Substitutions in a minibinder against a DUF559 domain-containing protein

The target is a DUF559 domain-containing protein from Actinomycetaceae.

Target sequence: MLARYLRCDPSREAPLMACDAALHQGHTNIETIAALLRGPGSRQALRRLALASPRARSPLETLARLQLYDAGIPFEDGVVIPHVGEVDLLVDGRLVMELDGYTYHEDDFQFAKDRTRDRELVRQGYRVARFTRKDVHLGKVGAEVRSLLAARDDLLGRPHTADGSMAVKNDDKRGSRRPRRS

Starting binder sequence: MTEEERRDKEELVDLLRHMAEQNGGELGRAADRAMRAVARADDDEIDGIIERLRDEMERLARQ

Co-folded model of the target and the binder:
């Protein structure tokens, strides 16, 4: 099923979302995906495989990554920031992107936690941009991020914690069952 | 080389650069070598480069 999607589907989005989900859940691995590079269609498989990530926790992250890639904007996924947790995407080492998958209002407890988390990011020197599900599906990520990067605040120094802890990538492919922050 | 073939090669180079940047260690270095090789290659050489990258990925997975 997955291999057929990667080689035959003319759209990048659906097969990449499936591949990311399988990688994140541990249902497949790099050697199985490497076999897709054999024979006719190997260039198309590479186009999809090269963009795959085991760190995407939802299809929204996959779509946002594609939009950043298409816009030529370097990014990191799976970044864990001390005292904050895992953020959805990090651009330029200082712009945190959070993707809001909810179309319903959150309970008060979760809402307050999100606001506290946002303030901690700002305290550490990060900029925070929240994108709705609709923003991502309308393809707005690339242009919005480019505009935010053009807004110059790099003179304020680089993000850091008061205790010197550093942001790190999350290498655990088993994934977390925690709800995605948005 | 056709215009389509040139665009295809440029896209593949960009994809391999992305792969190298997103992965550390030997996988990232293998993707980087493939990227450089594709950049220098004629169209009829590219499939062989992808095959070699695949072979390296399989070797790394068995370690």
């Amino acid at each position: 099923m997955l291999a057929r999607y990667l080689r035959c589907d003319p759209s990048r989005e659906a097969p990449l979302m499936a591949c990311d989900a399988a990688l994140h859940q541990g249902h497949t691995n790099i050697e199985t995906i490497a076999a897709l590079l054999r024979g006719p269609g190997s260039r198309q498989a590479l186009r999809r495989l090269a963009l795959a990530s085991p760190r995407a926790r939802s299809p929204l992250e996959t779509l946002a990554r594609l939009q950043l890639y298409d816009a030529g904007i370097p990014f990191e996924d799976g970044v864990v920031i001390p005292h904050v947790g895992e953020v959805d995407l990090l651009v330029d080492g200082r712009l945190v992107m959070e993707l809001d998958g909810y179309t319903y209002h959150e309970d008060d407890f979760q809402f307050a936690k999100d606001r506290t988390r946002d303030r901690e990011l700002v305290r550490q020197g990060y900029r925070v941009a929240r994108f709705t599900r609709k923003d991502v599906h309308l393809g707005k990520v690339g242009a919005e991020v480019r505009s935010l990067l053009a807004a110059r605040d790099d003179l304020l120094g680089r993000p850091h914690t008061a205790d010197g802890s550093m942001a790190v990538k999350n290498d655990d492919k088993r994934g977390s069952r925690r709800p995605r922050r948005s | 080389m056709t215009e389509e073939e040139r665009r295809d090669k440029e896209e593949l180079v960009d994809l391999l650069r992305h792969m190298a940047e997103q992965n550390g260690g030997e996988l990232g270095r293998a993707a980087d070598r493939a990227m450089r090789a594709v950049a220098r290659a004629d169209d009829d050489e590219i499939d062989g480069i992808i095959e070699r990258l695949r072979d390296e990925m399989e070797r790394l997975a068995r370690q």

All complexes described here are computer models, and the binding outcomes drawn from them are predicted rather than measured.

Round 1. Problem: What does M19R do in the binder's first helix? Solution: It scores far below the starting design and is dropped. M19 rests against target A50, whereas the arginine variant cannot be placed reliably on the target. A charged group probably suits this nonpolar contact poorly.

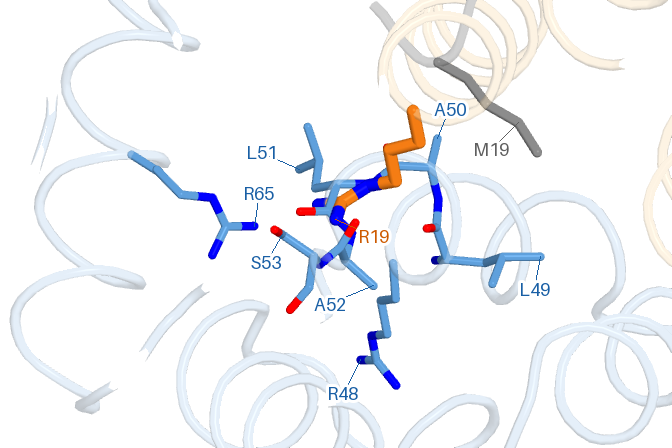
M19R near target A50 and L51, with the old side chain gray, the new one orange and target residues blue. The close-ups each come from a single predicted structure, whose polar contacts are dashed; the description keeps to bonds found in a majority of the models.

Round 2. Problem: How does H18E, one position earlier, fare? Solution: It is predicted to impair binding severely, so the starting design stays. H18 lies against target L51, Y69 and F75, and with glutamate no convincing complex emerges. This hydrophobic, partly aromatic patch likely accommodates a ring better than a carboxylate.

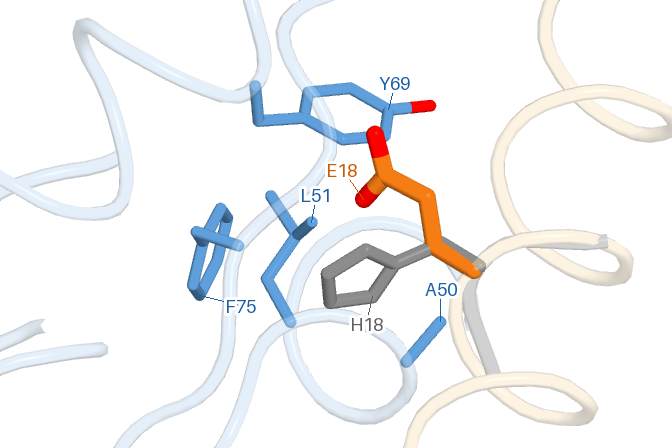
H18E beside target L51, Y69 and F75.

Round 3. Problem: What follows from R54V in the binder's third helix? Solution: The variant scores above the start and becomes the best design so far. Arginine touches target L37, while valine also meets A34 and R38. A compact, neutral side chain may fit more closely and avoid repulsion from target R38.

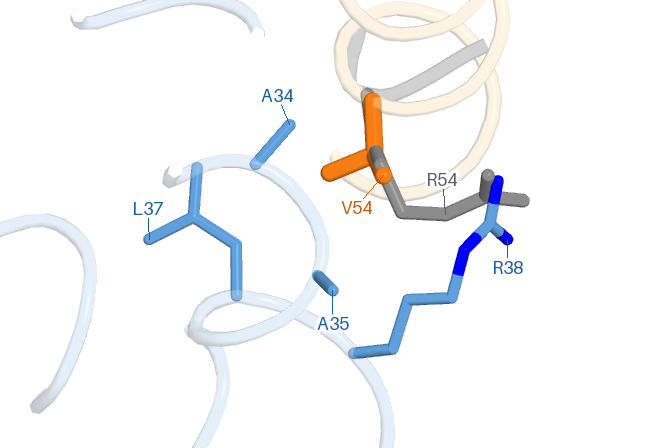
R54V with target A34, A35, L37 and R38.

Round 4. Problem: Does L27V in the binder's second helix change anything? Solution: Predicted binding improves, and the substitution is kept. Valine retains leucine's contact with target I30 and adds E31. Binder V54 and E58 gain target A35, while V54 leaves target A34 and binder M57 leaves I30. The shorter side chain seems to let the neighboring helix settle differently.

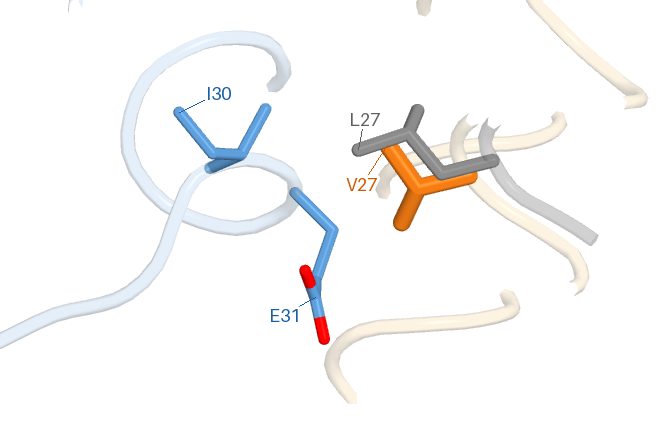
L27V next to target I30 and E31.

Round 5. Problem: What is the effect of D47Y in the binder's third helix? Solution: It scores far below the best design so far and is discarded. D47 forms a salt bridge with target R43, and the tyrosine variant has no dependable modeled placement. Losing that charge pair, adding bulk, or both could be responsible.

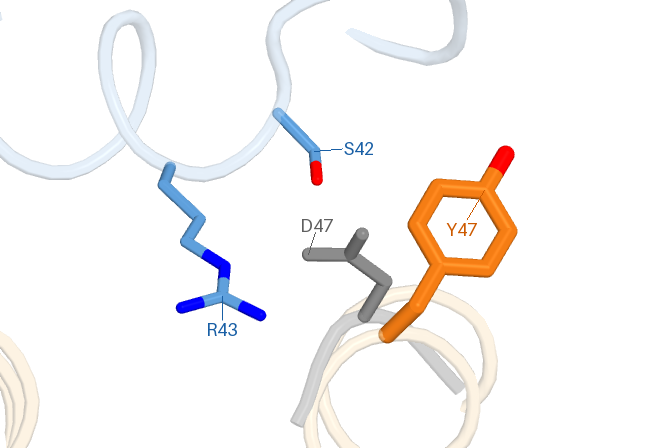
D47Y near target S42 and R43.

Round 6. Problem: How does D55K, farther along that helix, compare? Solution: Predicted binding is greatly impaired, so aspartate stays. D55 makes a salt bridge with target R38, which lysine only grazes. The reversal presumably turns attraction into repulsion.

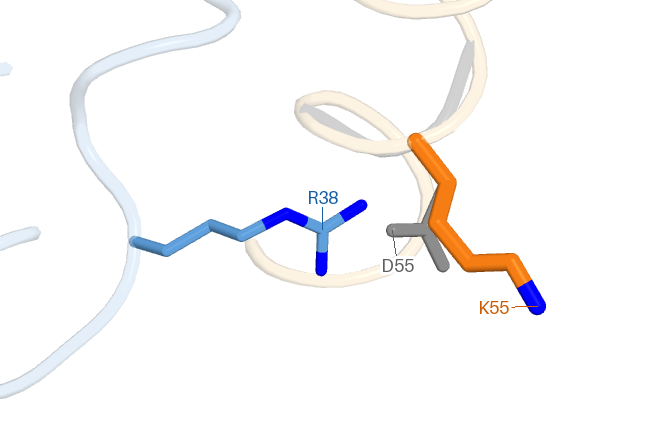
D55K beside target R38.

Round 7. Problem: What happens with V54A in the binder's third helix? Solution: It scores above the best design so far and is carried forward. Alanine keeps valine's contacts with target A35 and R38, adds L37, and makes a backbone hydrogen bond to R38. Binder I50 also reaches L37, though packing is lost between binder E11 and target R47, and between binder E58 and target A35. The progression from arginine to valine to alanine suggests that a small residue lets the helix approach this target loop.

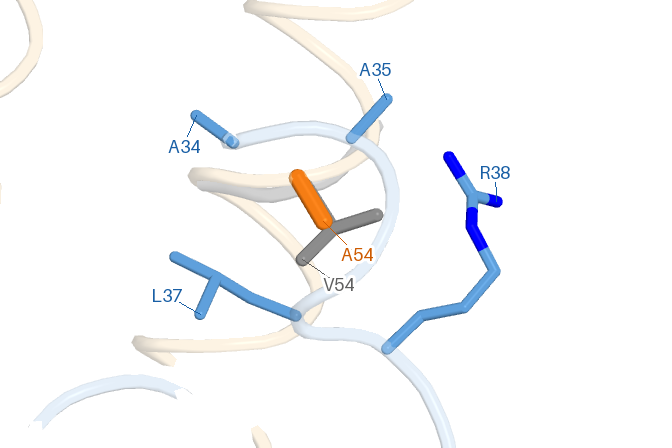
V54A among target A34, A35, L37 and R38.

Round 8. Problem: What does N23M do in the loop after the binder's first helix? Solution: It is predicted to impair binding and is left out. Both asparagine and methionine touch target I30, so the contacts do not explain the difference.

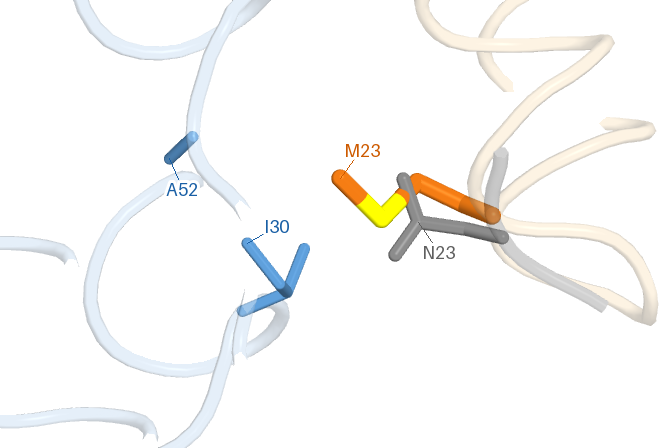
N23M with target I30 and A52.

Round 9. Problem: How does the binder respond to E11M in its first helix? Solution: The variant scores far below the best design so far, and E11 stays. Here glutamate forms a salt bridge with target R47, while methionine leaves the binder's position uncertain. The lost pairing may matter in this design, but methionine itself could also be at fault.

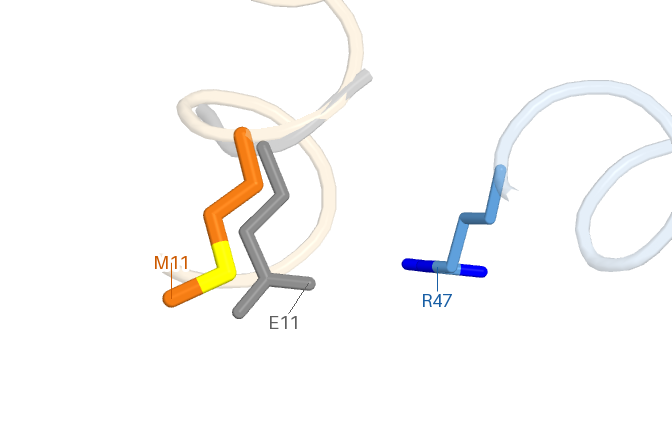
E11M near target R47.

Round 10. Problem: What comes of L15A, a turn along the same helix? Solution: It is predicted to improve binding and joins the best design so far. Leucine contacts target R47, A50, L51 and Y69, while alanine keeps only the R47 contact and the backbone hydrogen bond to Y69. Elsewhere, binder E51 gains a salt bridge to target R38 and a hydrogen bond to the backbone of G39, and binder L53 meets target L46. Binder D8 loses its salt bridges to target R43 and R47, and binder L12 leaves R43. Removing bulk may reseat the binder in favor of its third helix.

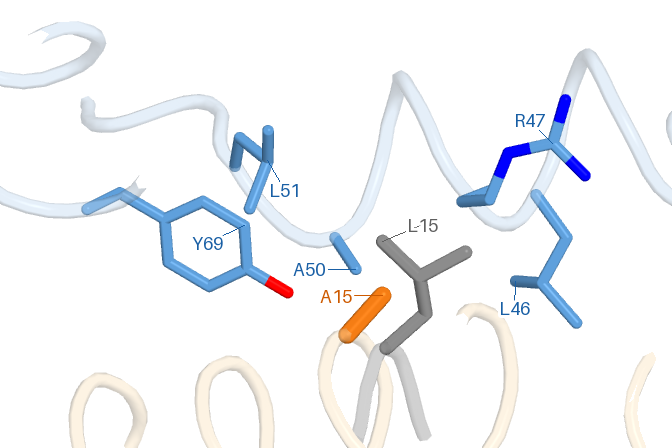
L15A facing target R47, A50, L51 and Y69.

Round 11. Problem: Where does the neighboring substitution L16Y rank? Solution: It scores below the best design so far and is set aside. Either residue contacts target L46. Binder D8 regains its salt bridges and binder M19 reaches target L49, but binder L12 loses target L46 and R47, and binder A15 loses its hydrogen bond to target Y69. The larger ring appears to displace the first helix.

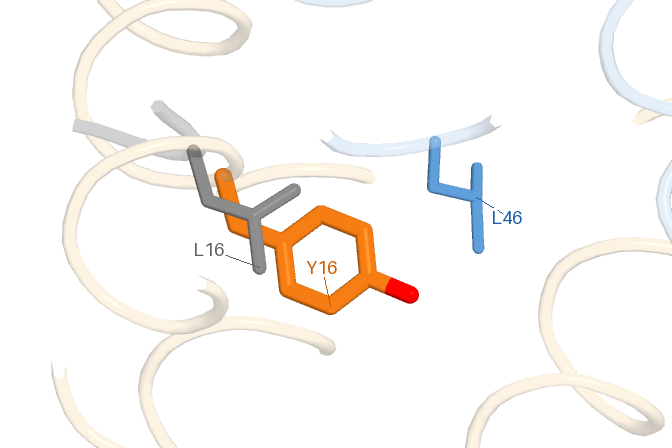
L16Y beside target L46.

Round 12. Problem: What does A15Y do in that same helix? Solution: Predicted binding is impaired, so alanine remains. Tyrosine keeps target R47 and adds packing against L51 and Y69, but the backbone hydrogen bond to Y69 disappears, and binder L12 loses target L46. As with leucine here, bulk seems to cost more than its contacts return.

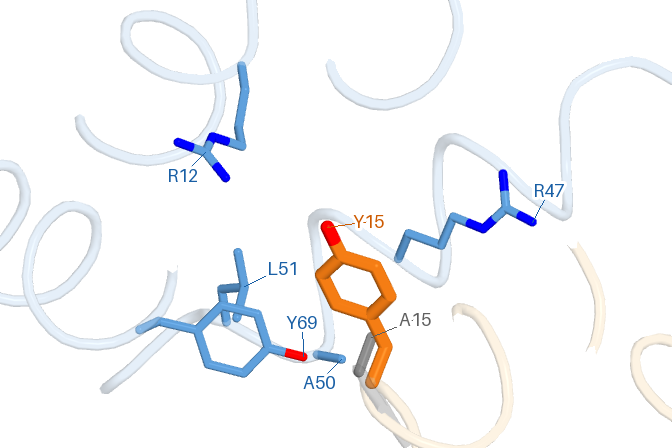
A15Y with target R47, L51 and Y69.

Round 13. Problem: Does D14I in the binder's first helix make a difference? Solution: It scores about level with the best design so far and is not adopted. Aspartate hardly reaches target Y69, whereas isoleucine rests against it, and binder A61 gains target T32. These extra contacts apparently add little.

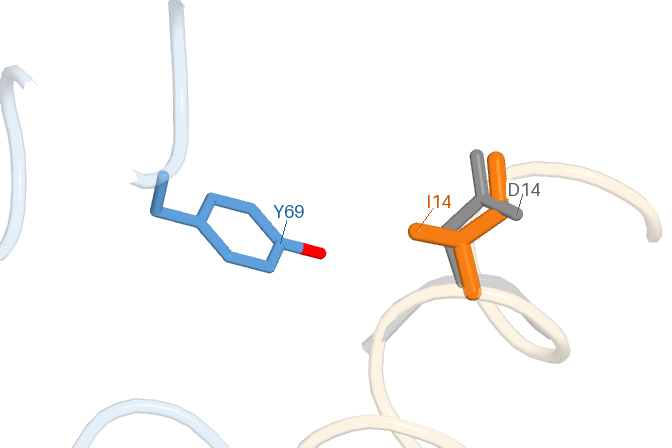
D14I next to target Y69.

Round 14. Problem: How does Q22N, at the end of that helix, fare? Solution: Predicted binding is essentially unchanged, and glutamine stays. Both residues make a backbone hydrogen bond to target R55, which plausibly depends little on side-chain length.

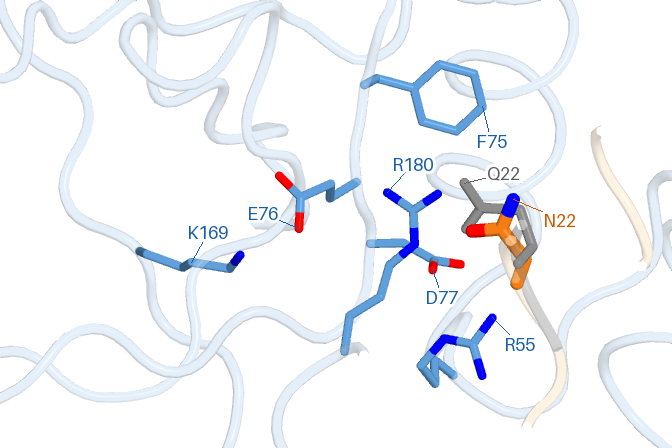
Q22N near target R55, F75, E76 and D77.

Round 15. Problem: What is the effect of E11V in the binder's first helix? Solution: It scores on a par with the best design so far, which is retained. E11 now only brushes target R47 and Y69. Valine sits against R47, and binder A61 picks up target T32. Unlike in round 9, there is no salt bridge to lose, which may explain the contrast, although the replacement also differs.

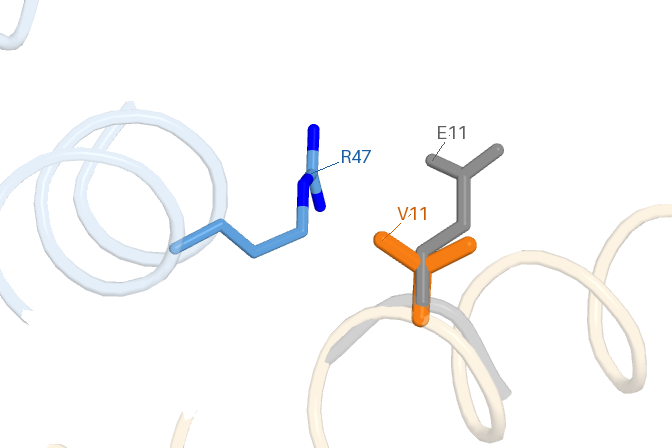
E11V beside target R47.

The best design overall carries L15A, L27V and R54A, and scores far above the start.

Final binder sequence: MTEEERRDKEELVDALRHMAEQNGGEVGRAADRAMRAVARADDDEIDGIIERLADEMERLARQ

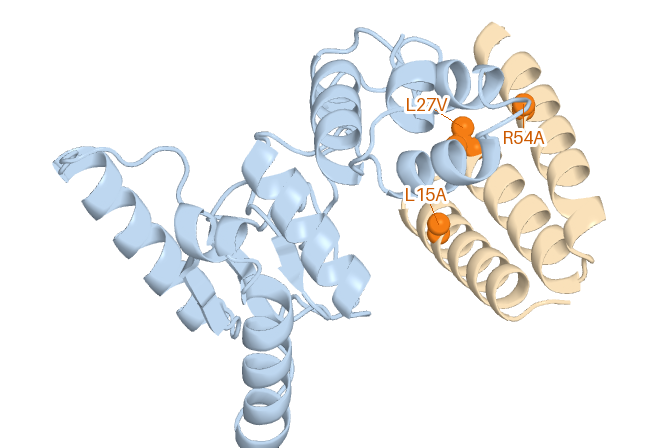
The final complex, with the target pale blue, the binder pale orange and side chains that differ from the start as orange spheres.

Against this target, the predictions favor small side chains at close contacts: binder A15 against target R47 and Y69, binder V27 against target I30 and E31, and binder A54 against target A35 and R38. They also favor keeping the ring of binder H18 on target L51, Y69 and F75, and the binder's nonpolar L16 and M19 on target L46 and A50, respectively. Acidic residues on the third helix complement the target's arginines, with D47 pairing with R43, and E51, D55 and E58 with R38.

The predictions argue against glutamate at binder position 18, arginine at 19, tyrosine at 16 or 47, bulk at 15 or 54, and positive charge facing target R38. Methionine also fares poorly at binder positions 11 and 23, while the final design tolerates E11V, D14I or Q22N. Extra contacts alone do not ensure better predicted binding, which seems to depend more on how the helices sit together on the target.